Engineer: This site on a DUF2188 domain-containing protein from Luteimonas mixes greasy side chains with charges of both signs, across a helix and neighbouring strands. How does an antibody Fv cover such a surface without stranding those charges?

The target is: MSGSILRLLRSGGGWQLLDGETPIFWFPERAKGLEIAQLMAEARALNHGEPVTVQAQTDDGELETLATPGVA

The starting Fv is: VH: EVQLVQSGAEVKKPGESLKISCKGSGYDFTSNIMGWVRQMPGKGLEWMGIILPYDSVTRYSPSFQGQVTISADKSITTAYLQWSSLKASDTAMYYCARINYQTPELELHWGQGTLVTVSS VL: DIVMTQTPLSSPVTLGQPASISCRSSQSLVNSDGKDYLYWLQQRPGQPPRLLIYEGSNRASGVPDRFSGSGAGTDFTLKISRVEAEDVGVYYCMQDLKMRFTFGGGTKVEIK

The two are predicted to dock like this:
């Protein structure tokens, strides 16, 4: 069940993607970070059969949980 | 300096398998998207698919899903494109492309191309 | 997948005259950040492509200011204000929404 959360957090004038608690990629643009996170989450769900949670900070600083990645 | 060096030209017959390679250097291979692009003789560019080597996630264009396999070996910073059974219509130039999705301009870098000729 | 349609297929131009290339997408290329995920690439004869324009209108580093991109949503234009001999080649629009890259069919620019 480990590694099931991807978070995109505002950091350093851009957006930090975390794999669990590990910072892995930084993006100047939120939308690019979201697309990478969704790509990773979709693949993990398909390959390992585990749900992957994607969370992202909103403009007002709240965390939102995005839809479970595109596993049909 | 970012460099993408592709394996050499191939002459094959229909039904044969093939695996071509693209070795990246001068950047962090694991955090950058590697894509494969086909250009049939006298035709335009077509995206075949991409890989993010960090966790080996792939996404294929629909017309190439199930037709090719994209993979990567992080230990030698190399991406691969492979066919289990080539067709004459696979005759084309194949480019790898490094995409830095952490920048808005993508920092596209291209391999020199691998010409694959499939003829009976 | 998003279909990208380019016109014209071929654009013969007199040296020093302008060229204009159109790209139309089957759906909006605007992402959640309000930006157009549209790129223009140039492929000179015998070479791999190179990036000219990103996010609809921004010139990539080292691209001359005679190249400009405009448009939004589903309709985009690449203009070359004064075509030079080195501009001969095929120009492609490209989109990358949801990491599902597609190219337009290409427009050949040539000197007549």
């Amino acid at each position: 069940m480990s590694g099931s959360i991807l978070r995109l957090l505002r950091s350093g004038g851009g957006w930090q993607l975390l794999d669990g608690e590990t910072p892995i990629f930084w993006f100047p643009e939120r939308a690019k970070g979201l697309e990478i996170a969704q790509l990773m989450a979709e693949a993990r769900a398909l390959n390992h059969g585990e749900p992957v949670t994607v969370q992202a900070q909103t403009d007002d600083g709240e965390l939102e949980t995005l839809a479970t990645p595109g596993v049909a | 300096e970012v460099q993408l060096v592709q394996s050499g030209a191939e002459v094959k017959k229909p039904g044969e398998s093939l695996k071509i390679s693209c070795k990246g250097s001068g950047y962090d291979f694991t955090s950058n998207i590697m894509g494969w692009v086909r250009q049939m003789p006298g035709k335009g560019l077509e995206w075949m698919g991409i890989i993010l080597p960090y966790d080996s996630v792939t996404r294929y264009s629909p017309s190439f899903q199930g037709q090719v396999t994209i993979s990567a070996d992080k230990s030698i910073t190399t991406a691969y494109l492979q066919w289990s059974s080539l067709k004459a219509s696979d005759t084309a130039m194949y480019y790898c492309a490094r995409i830095n999705y952490q920048t808005p301009e993508l920092e596209l870098h291209w391999g020199q191309g691998t010409l694959v000729t499939v003829s009976s | 997948d998003i279909v990208m349609t380019q016109t014209p297929l071929s654009s013969p131009v007199t040296l020093g005259q302008p060229a204009s290339i159109s790209c139309r997408s089957s759906q909006s290329l605007v992402n959640s950040d309000g930006k157009d995920y549209l790129y223009w690439l140039q492929q000179r004869p015998g070479q791999p492509p190179r990036l000219l324009i990103y996010e609809g209108s921004n010139r990539a580093s080292g691209v001359p200011d005679r190249f400009s991109g405009s448009g939004a949503g589903t309709d985009f234009t690449l203009k070359i204000s004064r075509v030079e001999a080195e501009d001969v080649g095929v120009y492609y629009c490209m989109q990358d929404l949801k990491m599902r890259f597609t190219f337009g069919g290409g427009t050949k620019v040539e000197i007549k």

Analyst: We can compare variants, each against its parent, the best design so far. Structures and binding changes alike come from a model's predictions, not from measurement. Numbering is sequential along each chain, rather than by an antibody scheme.

Engineer: The first trial changes heavy-chain Tyr54 to Asn. This CDR-H2 tyrosine hydrogen-bonds to target Asp19 and lies against Ile24, Phe25 and Met40. How does the substitution rate?

Analyst: Very harmful, by prediction. Asn keeps only target Phe25, and is probably too short to span strands and helix.

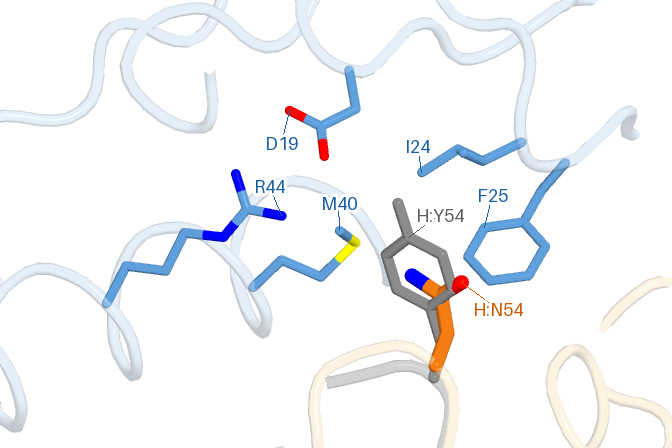
Heavy-chain Tyr54 (gray) to Asn (orange), with target Asp19, Ile24, Phe25 and Met40 in blue. Throughout, dashed lines are the polar contacts of just the one model drawn; the text counts only contacts that most of the models share.

Engineer: Does changing that same heavy-chain Tyr54 to Arg improve binding?

Analyst: No, a large regression is predicted. Arg forms a salt bridge with target Asp19, but loses Met40 and approaches the positive Arg44. A charge pair apparently cannot replace the ring's fit.

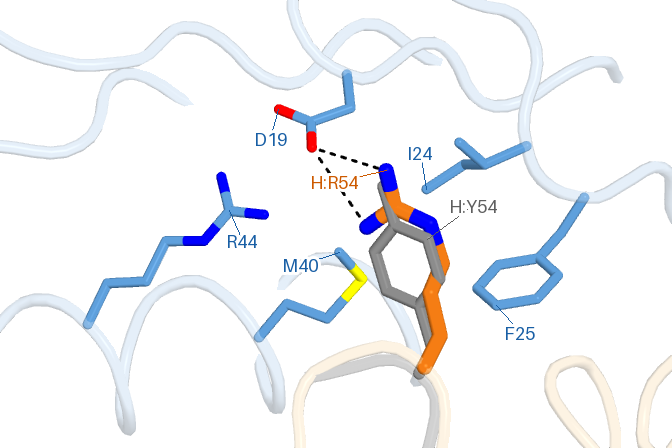
Heavy-chain Tyr54 to Arg, with target Asp19, Met40 and Arg44.

Engineer: Take heavy-chain Tyr54 to Met and Tyr101 to Leu, with light-chain Lys35 to Gly. Tyr101 touches target Lys32 and Ile36 and hydrogen-bonds to Glu35, while Lys35 pairs with target Glu29. Is affinity gained or lost?

Analyst: Predicted affinity falls. On the target, Met reaches only Phe25, Leu only Ile36, and Gly nothing consistently. Any of these losses could contribute.

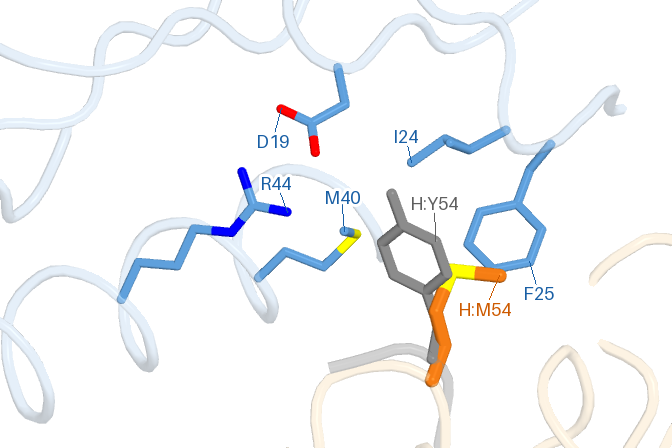
Heavy-chain Tyr54 to Met, with target Asp19, Phe25 and Met40.

Engineer: Rate heavy-chain Ile33 to Leu and Gln102 to Lys, with light-chain Asn31 to His. Ile33 grazes target Ile36 and Leu39. Gln102 rests on target Phe25 and Phe27 and hydrogen-bonds to the Trp26 backbone, and Asn31 bonds to target Glu35.

Analyst: Neutral, the model suggests. Leu grazes target Leu39 and Lys keeps only Phe27, while His retains the Glu35 bond and adds packing there and on Ala31. Gains and losses may cancel.

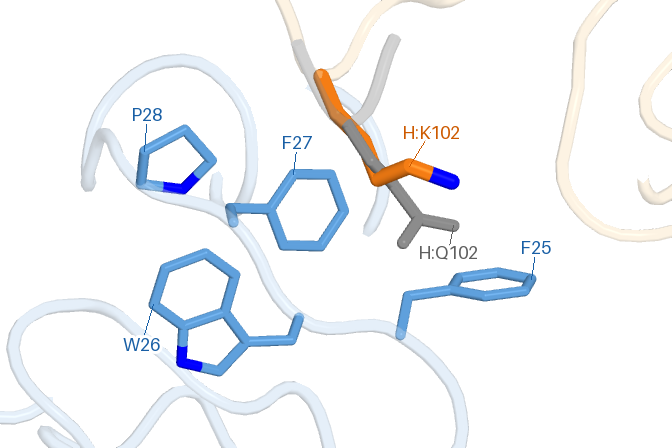
Heavy-chain Gln102 to Lys, with target Phe25, Trp26 and Phe27.

Engineer: Now combine heavy-chain Tyr54 to Asn with light-chain Lys35 to His and Tyr37 to Leu. Tyr37, in CDR-L1, leans on target Lys32. Is that an improvement?

Analyst: No, a predicted regression. Asn again holds only target Phe25, while His and Leu scarcely reach Glu29 and Lys32. The missing heavy-chain ring is a likely cause, given its effect alone.

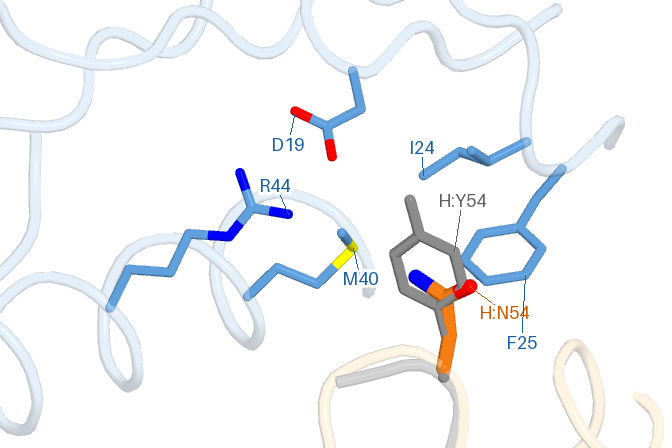
Heavy-chain Tyr54 to Asn, with target Asp19, Ile24 and Phe25.

Engineer: What happens to affinity with heavy-chain Leu106 to Tyr, plus light-chain Tyr37 to Leu and Leu97 to Lys? Leu106 skims target Lys32, which Tyr37 contacts, and Leu97 skims target Glu35.

Analyst: It rises in the prediction, and this becomes the parent. Tyr106 packs against and hydrogen-bonds to target Lys32, while Leu37 and Lys97 touch little. Light-chain Asp33 gains hydrogen bonds to the backbone of target Arg30 and Ala31, though two bonds to Glu35 disappear. The loops may settle better, but no single substitution can take the credit.

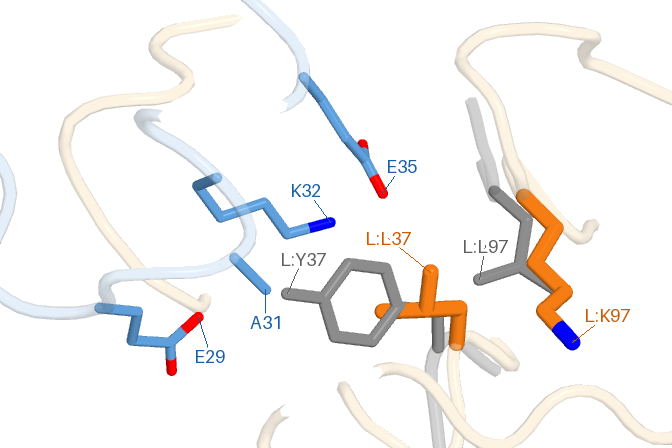
Light-chain Tyr37 to Leu and Leu97 to Lys, with target Lys32 and Glu35.

Engineer: How do heavy-chain Leu52 to Val, Arg59 to Phe and Tyr106 to Asp rate? Leu52 covers target Phe25 and Met40, Arg59 touches target Leu39 and pairs with Glu42, and Tyr106 holds target Lys32.

Analyst: Strongly harmful in the model. Val keeps both contacts, Phe retains packing without the salt bridge, and Asp disengages. Neighbouring hydrophobic contacts also go, so the damage may extend beyond the lost charge pair.

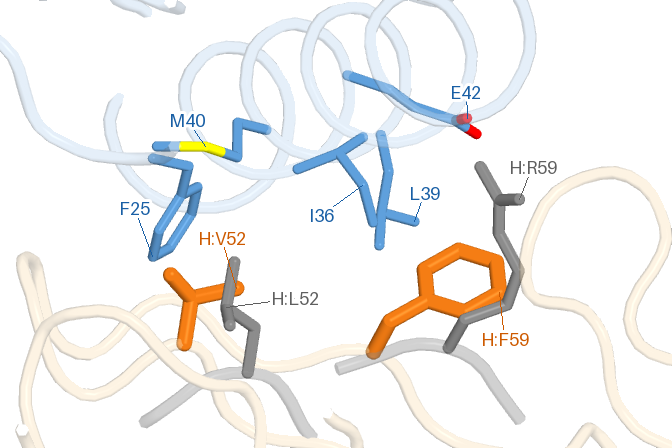
Heavy-chain Leu52 to Val and Arg59 to Phe, with target Phe25, Leu39, Met40 and Glu42.

Engineer: Does heavy-chain Tyr106 to Ile alone, replacing the CDR-H3 ring that bonds to target Lys32, improve binding?

Analyst: Yes, an improvement is predicted, and it carries forward. Ile makes no stable target contact. However, light-chain Lys98 regains its backbone hydrogen bond to target Glu35, and light-chain Asp96 no longer crowds that like charge. The benefit seems indirect.

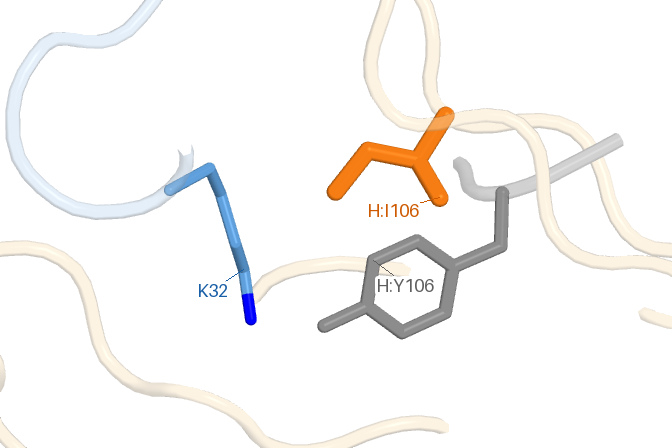
Heavy-chain Tyr106 to Ile, with target Lys32.

Engineer: Consider heavy-chain Ile33 to Thr and Arg59 to Glu, with light-chain Asp96 to Lys. Ile33 now rests on target Ile36, while Arg59 and Asp96 pair with target Glu42 and Lys32. Does affinity rise or fall?

Analyst: Computed affinity falls sharply. The model finds no reliable binding arrangement, so new contacts cannot be described. Reversing both charges plausibly turns two attractions into repulsions.

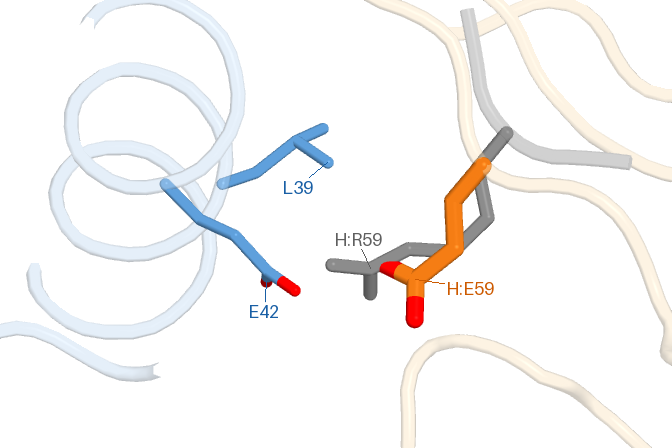
Heavy-chain Arg59 to Glu, with target Leu39 and Glu42.

Engineer: Rate heavy-chain Ile33 to Met and Thr103 to Tyr, with light-chain Lys98 to Tyr. Ile33 meets target Ile36, Thr103 brushes target Pro28, and the Lys98 backbone bonds to target Glu35.

Analyst: Expected to be harmful. Met adds target Leu39, and both tyrosines preserve the earlier contacts. The contacts do not explain this decline.

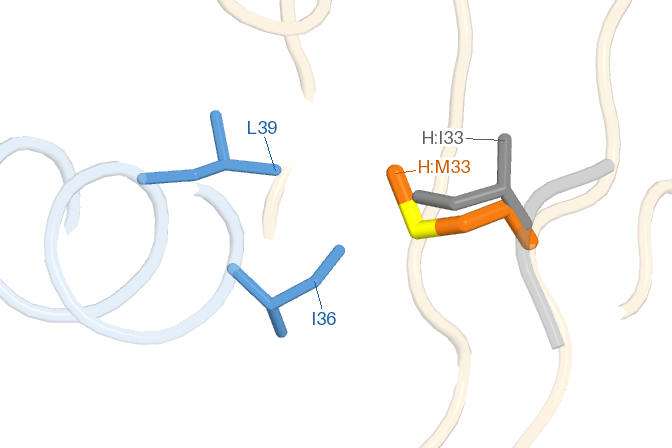
Heavy-chain Ile33 to Met, with target Ile36 and Leu39.

Engineer: Is heavy-chain Val57 to Ala, with light-chain Leu37 to Ser and Met99 to Leu, an improvement? Val57 touches target Leu39 and Ala43, Leu37 grazes target Lys32 and Glu35, and Met99 covers target Glu35, Ile36 and Leu39.

Analyst: Yes, predicted binding improves, making this the parent. Ala keeps target Leu39, Ser grazes Lys32, and Leu retains all three helix contacts. Packing appears elsewhere, on target Glu29, Arg30 and Met40. Perhaps the more compact side chains let their neighbours approach.

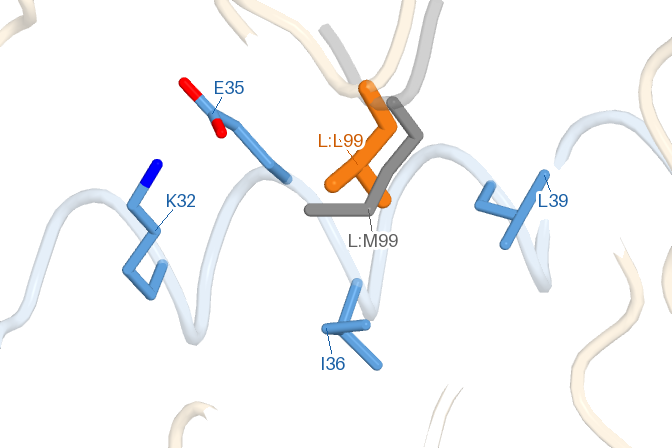
Light-chain Met99 to Leu, with target Glu35, Ile36 and Leu39.

Engineer: Do heavy-chain Ser31 to Ile and Tyr101 to Phe, with light-chain Lys35 to Arg, gain or lose affinity? Ser31 touches target Phe25, Tyr101 now lies on target Phe27, Lys32 and Ile36, and Lys35 pairs with target Glu29.

Analyst: Neither; modelled affinity is conserved, as are those contacts. Phe keeps the ring and Arg the charge, which probably suffices. The parent stays.

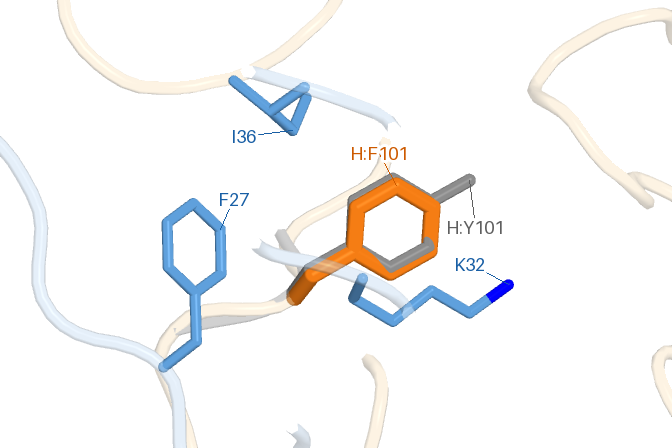
Heavy-chain Tyr101 to Phe, with target Phe27, Lys32 and Ile36.

Engineer: How would you rate heavy-chain Gln102 to Phe, with light-chain Asn58 to Thr and Lys98 to Gln? Gln102 lies along target Phe25 through Phe27, bonding to the Trp26 backbone. Asn58 has no regular partner, and Lys98 bonds to target Glu35.

Analyst: Harmful, according to the prediction. Contacts at both light-chain positions are unchanged, but Phe loses target Trp26, hydrogen bond included, and heavy-chain Tyr101 leaves target Ile36. A rigid ring may fit this strand poorly.

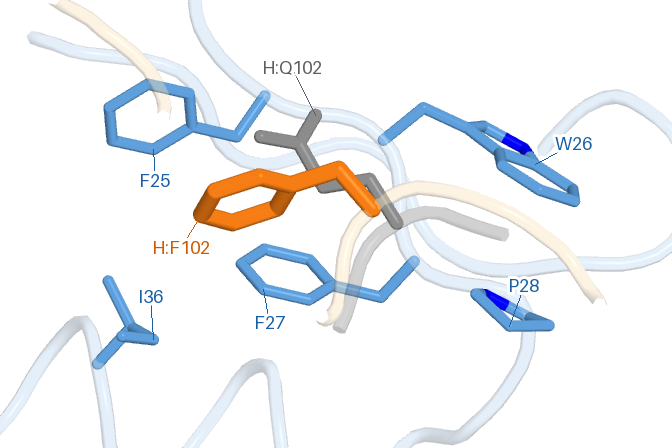
Heavy-chain Gln102 to Phe, with target Phe25, Trp26, Phe27 and Ile36.

Engineer: Take heavy-chain Asp55 to Trp, with light-chain Asp33 to Phe and Asp96 to Trp. Asp55 touches target Met40 and pairs with Arg44, Asp33 bonds to the backbone of target Arg30 and Ala31, and Asp96 pairs with target Lys32. Is binding better?

Analyst: No, it is predicted to be far worse. Trp55 spreads across more of the target and bonds to its Asp19, Phe33 packs without hydrogen bonds, and Trp96 finds no lasting contact. Extra packing apparently cannot repay the lost salt bridges and backbone bonds.

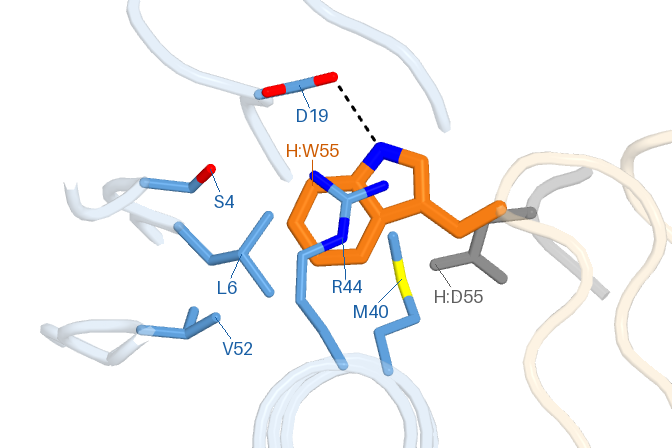
Heavy-chain Asp55 to Trp, with target Leu6, Asp19, Met40 and Arg44.

Engineer: Which way does affinity move with heavy-chain Ile106 to Ala, plus light-chain Glu55 to Asp and Lys98 to Asp? Ile106 just brushes target Glu29 and Lys32, Glu55 sits near target Glu29, and Lys98 bonds to target Glu35.

Analyst: Predicted affinity stays about level. Ala is out of contact, and both aspartates sit near target acids. The bond to target Glu35 survives, presumably because it uses the binder's backbone. Heavy-chain Gln102 loses its hydrogen bond without evident net cost.

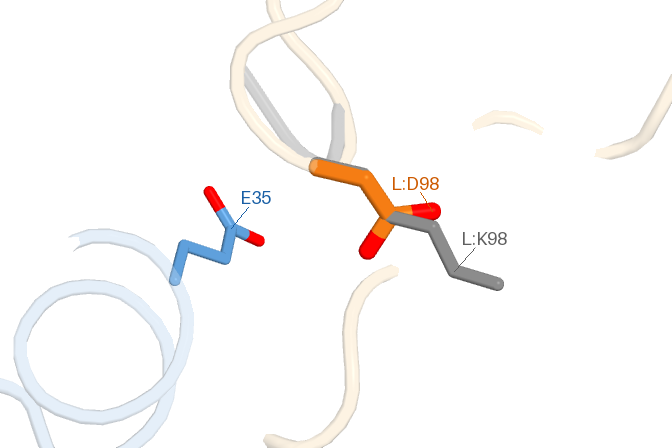
Light-chain Lys98 to Asp, with target Glu35.

Engineer: Rate heavy-chain Tyr54 to Met, Tyr101 to Trp and Gln102 to Met. Tyr54 engages target Asp19, Ile24, Phe25 and Met40. Tyr101 covers target Phe27, Lys32 and Ile36, and Gln102 follows the strand around target Trp26.

Analyst: Harmful, as modelled. Met54 gives up target Asp19 and Met40, Trp loses target Phe27, and Met102 packs without the hydrogen bond. Removing Tyr54 probably contributes, although this trial cannot separate the three.

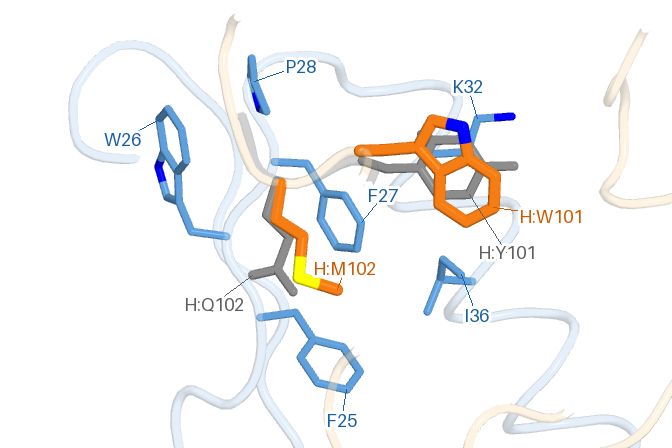
Heavy-chain Gln102 to Met and Tyr101 to Trp, with target Trp26, Phe27, Lys32 and Ile36.

Engineer: Which design ranks highest overall?

Analyst: The one carrying heavy-chain Ala57 and Ile106 with light-chain Ser37, Lys97 and Leu99. Its predicted binding is far better than the start's, and its interface is modelled with confidence.

Its sequence is: VH: EVQLVQSGAEVKKPGESLKISCKGSGYDFTSNIMGWVRQMPGKGLEWMGIILPYDSATRYSPSFQGQVTISADKSITTAYLQWSSLKASDTAMYYCARINYQTPEIELHWGQGTLVTVSS VL: DIVMTQTPLSSPVTLGQPASISCRSSQSLVNSDGKDSLYWLQQRPGQPPRLLIYEGSNRASGVPDRFSGSGAGTDFTLKISRVEAEDVGVYYCMQDKKLRFTFGGGTKVEIK

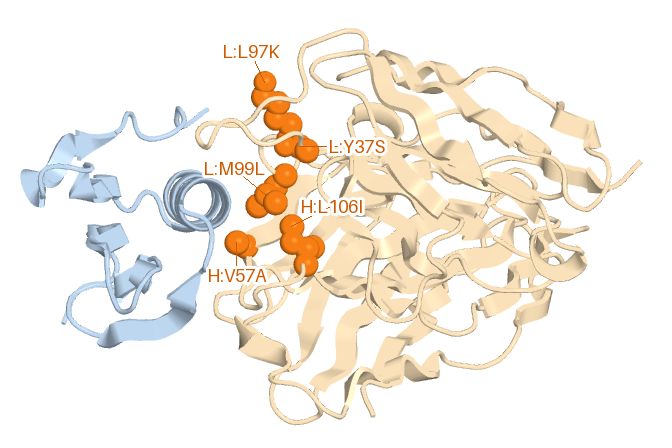
The final complex, with the target pale blue, the binder pale orange and side chains that differ from the start as orange spheres.

Engineer: What does this target want from a binder?

Analyst: The predictions favor tyrosine at heavy-chain 54, spanning target Asp19, Phe25 and Met40. They also prefer Ile to Tyr at heavy-chain 106, despite its making less contact. Single substitutions support both points.

Combined substitutions suggest the rest. The target's hydrophobic patch suits Tyr or Phe at heavy-chain 101, with compact nonpolar residues at heavy-chain 57 and light-chain 99. Heavy-chain Gln102 suits the strand, and light-chain Asp33 the backbone at the helix's start. Around these, the predictions favor opposite charges: heavy-chain Asp55 and Arg59 facing target Arg44 and Glu42, and light-chain Asp96 facing target Lys32. They argue against reversing those charges, trading them for bulky aromatics, or assuming that more contact means a better design.